A site built largely from leucine, methionine and other nonpolar side chains offers a binder plenty of surface to bury, but few directional bonds with which to fix its position. The VRR-NUC domain-containing protein from Acetobacteraceae posed this problem. Its strands presented L25, M27, M55, L57, M62 and F64, its helices added W13, I84 and L85, and the surrounding loops offered backbone groups and a few charges.

The target sequence was: MNRTEDRLHASVWRFLNYSLPTDALAMSIENRNNGRQEGARRKARGCLAGTPDMMVLWNGRMHFIELKTSDGKIHSSQRILFPILERTGHPVAICRSVEDVHNHLKSCGVPLRAEVMA

The starting design, a 72-residue minibinder, was: MEISDEELLRSFNHPDFAEAFVKQLLKAYSREIREGNKDEFIERVSRFLDRFPIFSPEFKEEVLEKLRERLA

The two are predicted to dock like this:
């Protein structure tokens, strides 16, 4: 949908594949906003409304990443879901850059192989 | 519409999520699978899944079954 958001997603995806330890798994739940396809993919995966764009599975926890490229608002489903993810032990962060993703995962204790340069 | 902790758990144990999980494993570890022992890889995935309390034994077995089928 948004080319800037698509570029952020691609940059984050590349960073994760490069930087995660071998005992972590990155997954994209990616919003493919081509109309009908997006809805069908989410339903086919059994995903709840508001599920973040990406997750990192490491050491028994899902570390969720919601990508926002500008002053995008928190969706109502996200306001409902994110606190539930947090209280069940699955950290969530809204990230606007690769650096935000790095900082989120580092703060969660996920070992990372690469530093993000400013 | 409320989302309970139980509904959240059901979402991440859904068979369609298991399928997505297997596809990502095959993509992410394609070199290890190609160059290594497939049975050892399956056992590694088994131990990986055991670390996550959110995944039911049924979800674990579904992932492993799908993985064995894809690697057979």
């Amino acid at each position: 949908m948004n080319r800037t958001e698509d570029r952020l997603h691609a940059s984050v995806w590349r960073f994760l594949n490069y930087s995660l330890p071998t005992d972590a798994l990155a997954m994209s739940i990616e919003n493919r906003n081509n109309g009908r396809q997006e809805g069908a993919r989410r339903k086919a995966r059994g995903c709840l409304a508001g599920t973040p764009d990406m997750m990192v599975l490491w050491n028994g926890r899902m570390h969720f990443i919601e990508l926002k490229t500008s002053d995008g608002k928190i969706h109502s489903s996200q306001r409902i879901l994110f606190p539930i993810l947090e209280r069940t032990g699955h950290p969530v962060a809204i990230c606007r850059s690769v650096e935000d993703v790095h900082n989120h995962l580092k703060s969660c204790g996920v070992p990372l192989r690469a530093e993000v340069m400013a | 519409m409320e989302i309970s902790d139980e509904e959240l758990l059901r979402s991440f144990n859904h068979p369609d999520f298991a399928e997505a999980f297997v596809k990502q494993l095959l993509k992410a570890y394609s070199r290890e699978i190609r160059e290594g022992n497939k049975d050892e890889f399956i056992e590694r995935v088994s131990r990986f899944l055991d670390r996550f309390p959110i995944f039911s034994p049924e979800f674990k077995e579904e992932v492993l079954e799908k993985l064995r089928e894809r690697l057979a």

Every structure and outcome described here came from computation, and none from experiment.

In the starting model, the binder's first helix laid L8 against target L48, I84 and L85, and F12 against target M55, M62 and F64, while its D5 formed a salt bridge with target R87. Helix 2 brought F17, F21, Q24 and L25 to the region around target L25 and M27. Binder F48 in helix 3, with F52 and F55 in the following loop, met target L57. Each mutant was compared with the parent sequence, meaning the best design found up to that point.

The edit R51W was predicted to be deleterious. In binder helix 3, the arginine had only grazed target G60, and the tryptophan did little more against N59 and G60. Binder F12 gained contact with target L85, but binder Q24 lost its hydrogen bond to the backbone of target A26. The large ring apparently found little to bury itself against, and the edit was discarded.

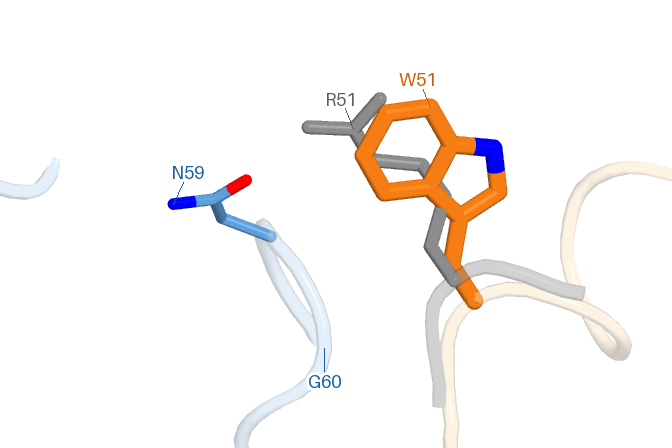
R51W beside target N59 and G60, with the old side chain in gray, the new one in orange and target residues in blue. The close-ups each come from a single predicted structure, whose polar contacts are dashed; only those that persist from model to model count as bonds in the text.

E43R was predicted to be neutral. Neither side chain at this helix 3 position kept a steady contact with the target, which probably explained why reversing the charge mattered so little. A few peripheral contacts changed, and the parent sequence stood.

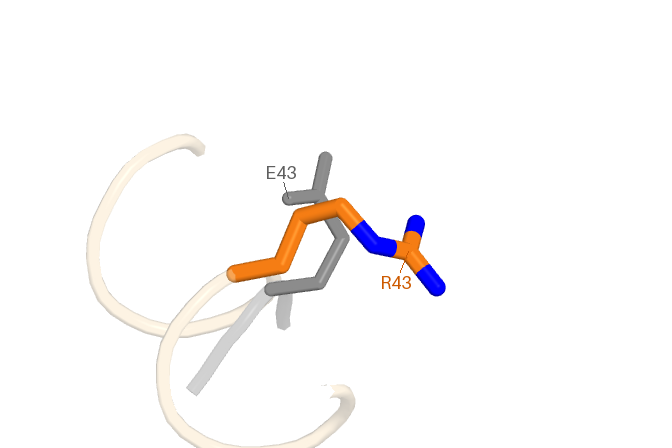
E43R, with no target residue near enough to be drawn.

Together, F17Y and F52S were computed to be strongly unfavorable. Binder F17 had rested on target M27 and M55, and binder F52 had spread across target L57, W58, G60 and R61. The mutant could not be placed reliably on the target. Adding a hydroxyl among methionines and removing a ring from the loop were both plausible causes, and the pair was dropped.

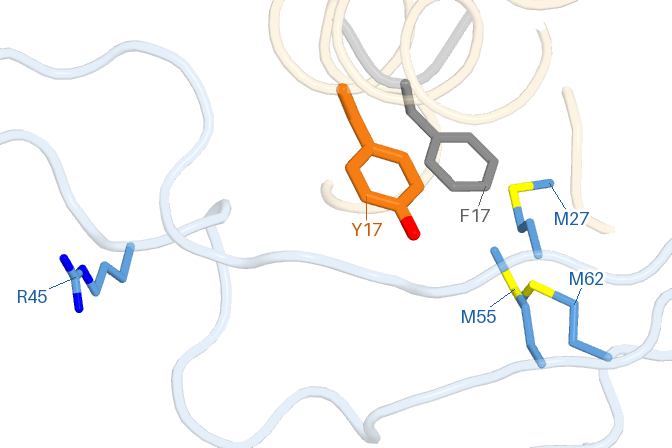
F17Y with target M27, R45, M55 and M62.

The pair H14Q and F52N was predicted to be strongly deleterious, and again the binding mode became uncertain. Binder H14, in the loop after helix 1, had touched only target G46. Replacing the broad face of binder F52 with a small polar amide seemed the greater loss, although the two effects could not be separated.

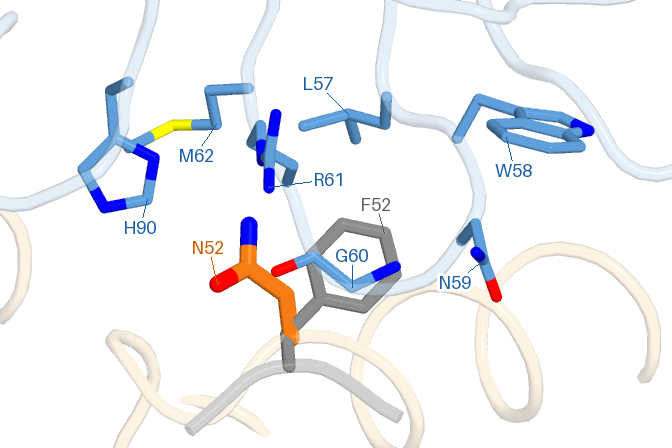
F52N with target L57, W58, N59, G60, R61, M62 and H90.

For I3K with A28V, the prediction was neutral. Near the binder's N terminus, lysine gave up the isoleucine's contacts with target L48 and I84. In helix 2, valine reached target W13, whereas alanine had merely brushed target L25. The changes may have offset each other or may both have been minor, and neither was kept.

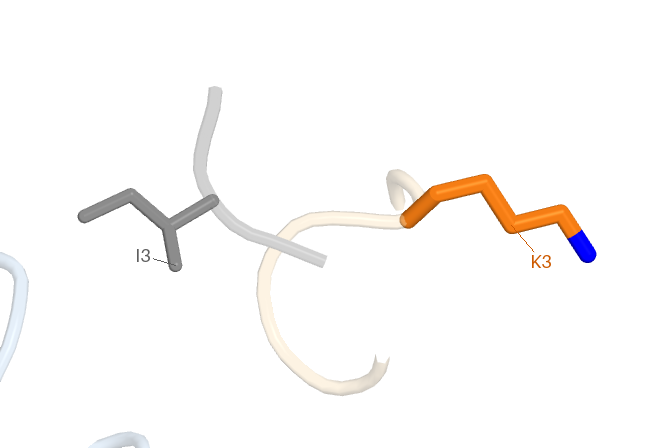
I3K, with the old binder laid onto the new pose and no target residue near enough to be drawn.

Combining F21V with F48L was computed to be unfavorable. Binder V21 still met target M27 but no longer target L25, while binder L48 lost the phenylalanine's contact with target L57 and only skimmed D23. Shrinking both side chains probably left this nonpolar patch poorly covered.

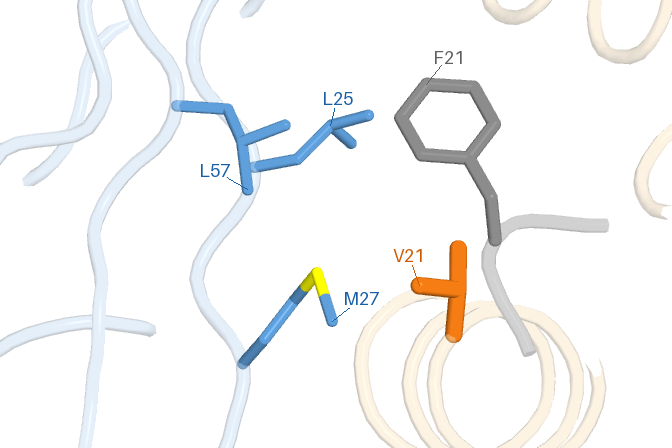
F21V with target L25, M27 and L57.

On its own, A28Y was predicted to be deleterious. The tyrosine lay against target W13 and hydrogen-bonded to target N17. However, binder Q24 and L25 both left target L25, and binder Y29 lost its bond to the backbone of target A24. Since valine had been accommodated here, the larger ring may have won its own contacts by levering its neighbors away.

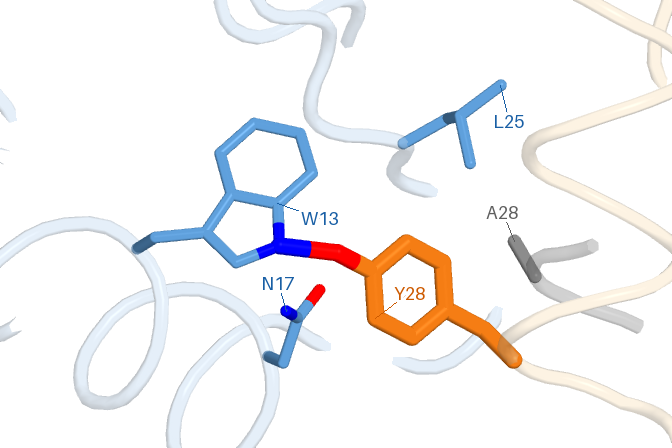
A28Y with target W13, N17 and L25.

I3E and Q24T were jointly predicted to be neutral. Glutamate at binder position 3, like lysine, made no lasting contact. Threonine kept the glutamine's packing against target L25 and M27, but lost target W13 and the bond to the A26 backbone. Binder Y29 also released target A24. These interactions appeared dispensable, but the parent sequence was retained.

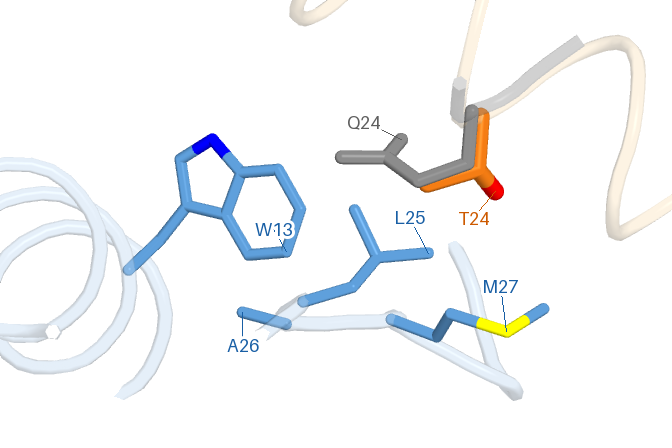
Q24T with target W13, L25, A26 and M27.

The edit F48W was computed to be favorable. From binder helix 3, phenylalanine had reached only target L57. Tryptophan kept that contact, extended over target L25 and D23, and hydrogen-bonded to the D23 backbone. An indole combines a broad nonpolar face with an NH donor, which plausibly suited this boundary between strand side chains and a loop. The reading also fitted the earlier loss of contact with leucine. This mutant became the parent sequence.

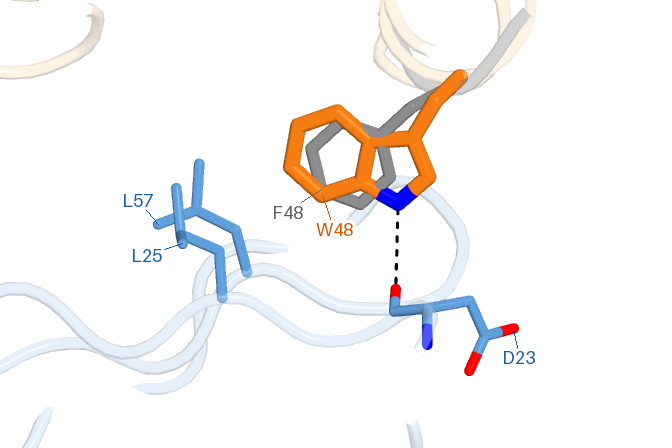
F48W with target D23, L25 and L57.

S11I with F17I was predicted to be strongly deleterious. Binder S11 had lain against target L48, and binder F17 against target M27 and M55, but the mutant yielded no dependable complex. A shorter, branched side chain at position 17 may have fitted the methionines poorly, though the helix 1 edit could have contributed.

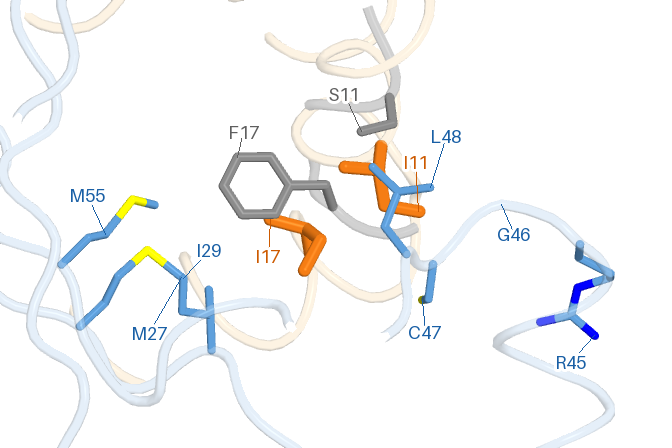
F17I and S11I with target M27, I29, R45, G46, C47, L48 and M55.

A strongly unfavorable outcome was computed for F12Y with F17P. Binder F12 had been seated against target T51, M62 and F64, and no trustworthy placement was found for the mutant. Tyrosine brought a hydroxyl to a largely nonpolar surface, while proline removed the ring that met target M27 and M55 and could have distorted helix 2. Either might have sufficed.

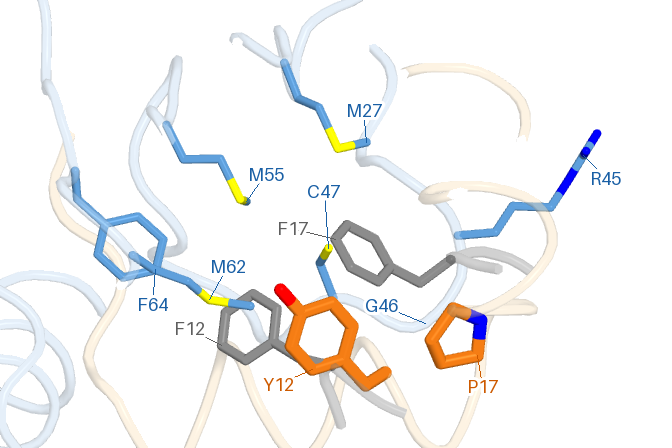
F12Y and F17P, laid onto the earlier design's pose, with target M27, R45, G46, C47, M55, M62 and F64.

The helix 2 edits F21M and L25I were together predicted to be beneficial. Binder M21 retained target M27 but lost target L25, which binder I25 continued to touch. Binder F17 gained target M62, and binder Q24 lost its bond to the A26 backbone. These contacts did not clearly explain the gain, although a flexible methionine may have eased packing near W48. Both edits entered the parent sequence, with the credit unresolved.

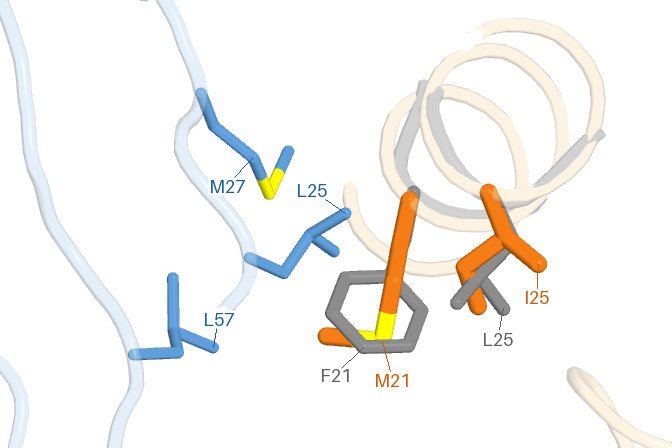
F21M and L25I with target L25, M27 and L57.

M21I was predicted to be neutral. Isoleucine kept target M27 and added L57, while binder F55 withdrew from target L57 and M62, and binder F17 from M62. Contacts seemed to have been redistributed without net gain, suggesting that position 21 did not specifically require methionine. M21 nevertheless stayed.

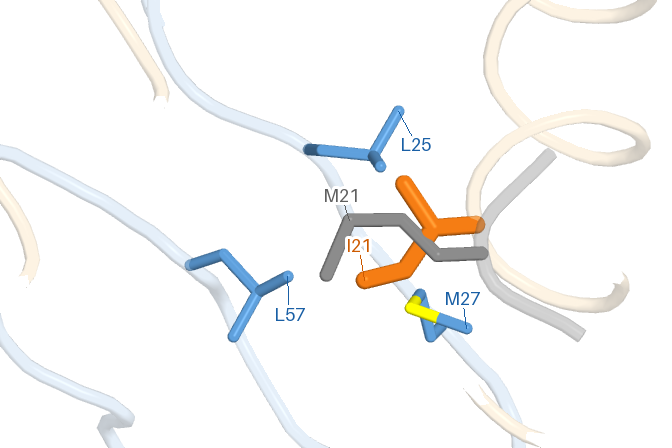
M21I with target L25, M27 and L57.

The prediction for S11Y was also neutral. Serine in this parent sequence had hydrogen-bonded to the backbone of target G46 and touched L48. Tyrosine traded the bond for packing against target R45 and kept L48, with mixed gains and losses elsewhere. The room for a large ring here cast further suspicion on F17I in the earlier pair. Serine was retained.

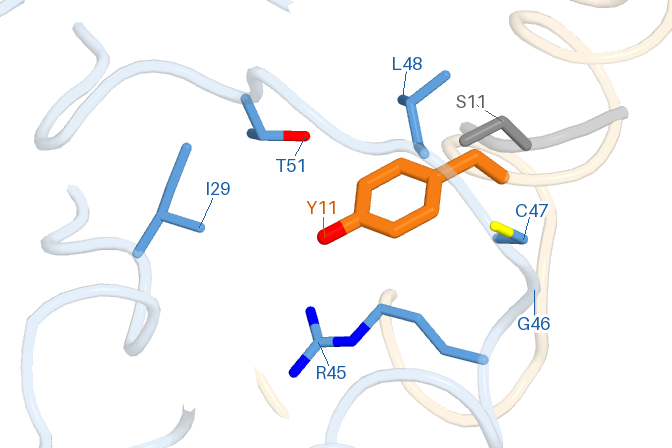
S11Y with target I29, R45, G46, C47, L48 and T51.

Y29F was predicted to be neutral. The binder's tyrosine had hydrogen-bonded to the backbone of target T22 and A24, whereas phenylalanine simply rested on T22. Such bonds often gain little because they replace bonds to water, which may explain why the hydroxyl was expendable. The edit was not adopted.

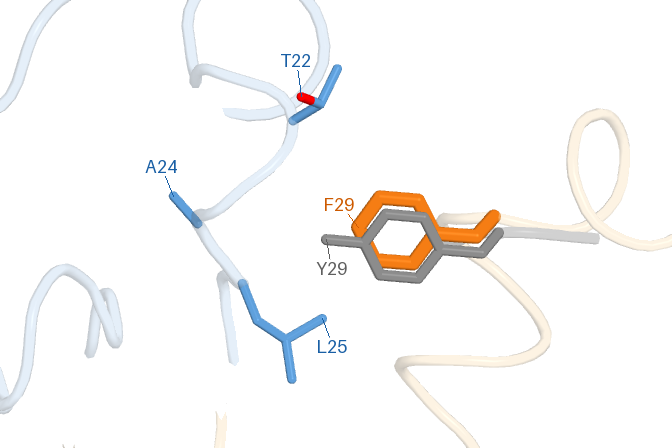
Y29F with target T22, A24 and L25.

Paired, F12A and Y29I were computed to be strongly unfavorable. Binder A12 hardly reached target M62 and lost F64, binder I29 made no persistent contact, and the binder shifted on the target. Emptying the space filled by F12 was a likely cause. However, Y29F had tested only the hydroxyl, so the ring at position 29 might also have mattered.

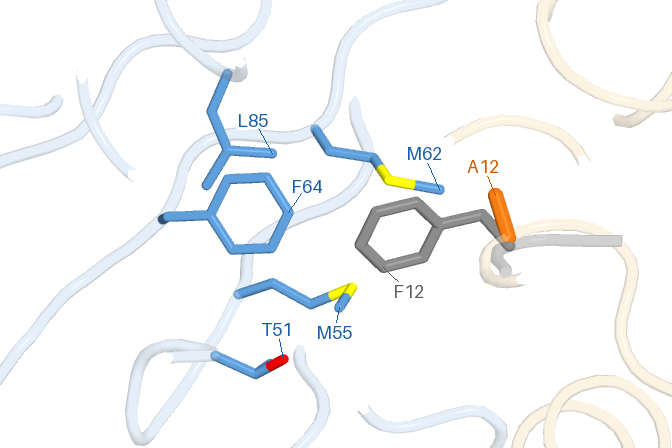
F12A with target T51, M55, M62, F64 and L85.

The single edit F52M was predicted to be deleterious. Methionine in this binder loop kept target L57 and G60 but lost W58 and R61, and binder F17 and F55 both left target M62. Nonpolar character alone was apparently insufficient. The flat phenyl ring seemed to cover this turn between target strands better than a flexible chain did.

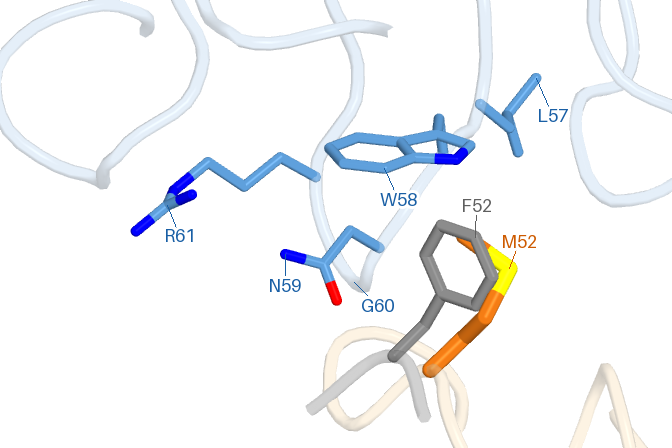
F52M with target L57, W58, N59, G60 and R61.

F52H with I54H was computed to be strongly unfavorable. Binder H52 touched target L57 and G60 and hydrogen-bonded to the G60 backbone, but it too lost W58 and R61. Binder H54 kept the isoleucine's partners, target M62 and H90, while binder F17 and F55 again left M62. The cost of burying polar imidazoles beside leucine and methionine may have outweighed the new bond, though neither edit was tested alone.

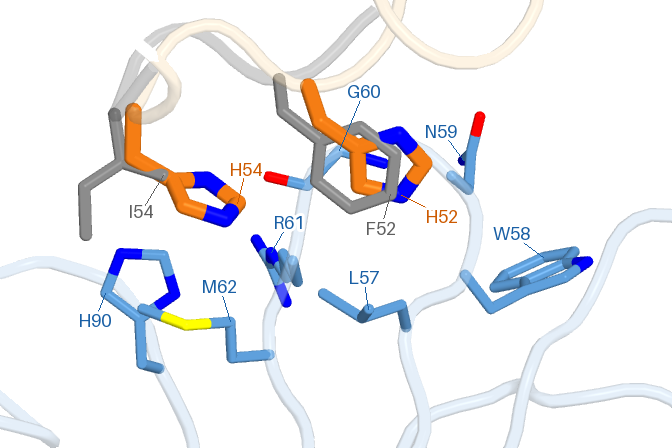
F52H and I54H with target L57, W58, N59, G60, R61, M62 and H90.

The helix 1 edits L8V and R10D were together predicted to be beneficial. In the parent sequence, binder L8 had met target L85 and T88, whereas valine nestled among target L48, L81, I84 and L85. Binder D5, L9 and F12 gained target I84, T88 and T51 respectively, although binder F17 and F55 lost target M62 and binder P53 lost target G60. The smaller side chain may have let the helix seat more closely. Position 10 made no steady contact before or after, but an indirect effect of its charge reversal could not be excluded. Both edits were kept.

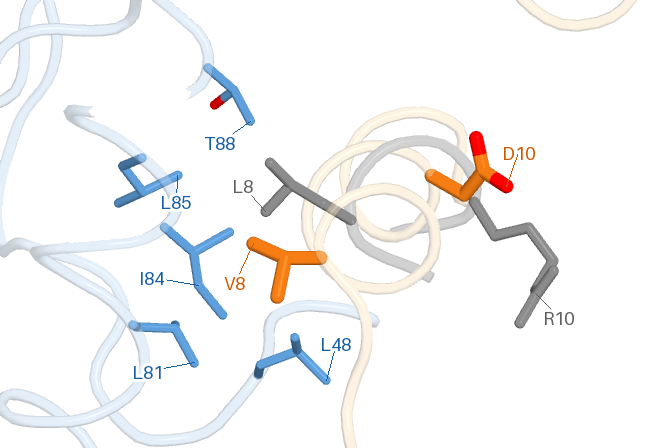
L8V and R10D with target L48, L81, I84, L85 and T88.

That mutant was the best design overall. It carried L8V, R10D, F21M, L25I and F48W, was predicted to be far more favorable than the start, and had a confidently modelled interface.

Its sequence was: MEISDEEVLDSFNHPDFAEAMVKQILKAYSREIREGNKDEFIERVSRWLDRFPIFSPEFKEEVLEKLRERLA

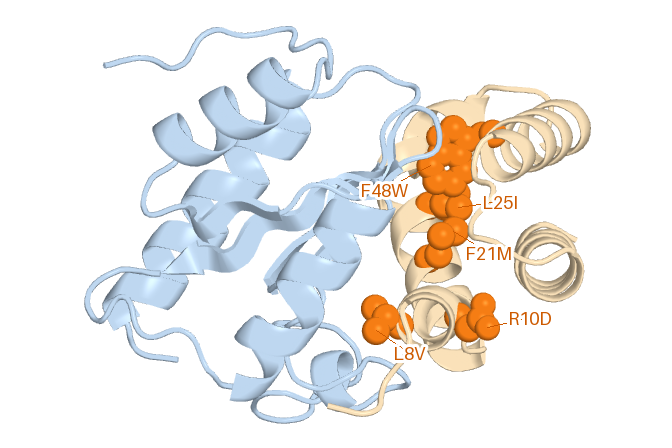
The whole final complex, with the target in pale blue, the binder in pale orange and side chains that differ from the start as orange spheres.

The predictions favored a binder that covered this target's nonpolar surface with side chains of well-matched shape. The clearest evidence, from single edits, supported tryptophan at binder position 48, bridging target L25 and L57 to the D23 backbone, and phenylalanine at position 52, spanning target L57 to R61. They also favored retaining binder F12 against target M55, M62 and F64, and binder F17 against target M27 and M55, although these were only ever changed alongside other residues. Aliphatic side chains completed the preferred surface: valine at binder position 8 among target L48, L81, I84 and L85, methionine or isoleucine at 21 against target M27, and isoleucine at 25 against target L25.

Binder positions 3, 11, 24 and 43 appeared more tolerant, as did the hydroxyl of Y29, and the salt bridge from binder D5 to target R87 persisted without being tested. The predictions argued against bulky rings at binder positions 28 and 51, and against smaller or more polar replacements for F12, F17 and F52. A new hydrogen bond was favored where it came with broader packing, and not where the surrounding nonpolar contacts were given up.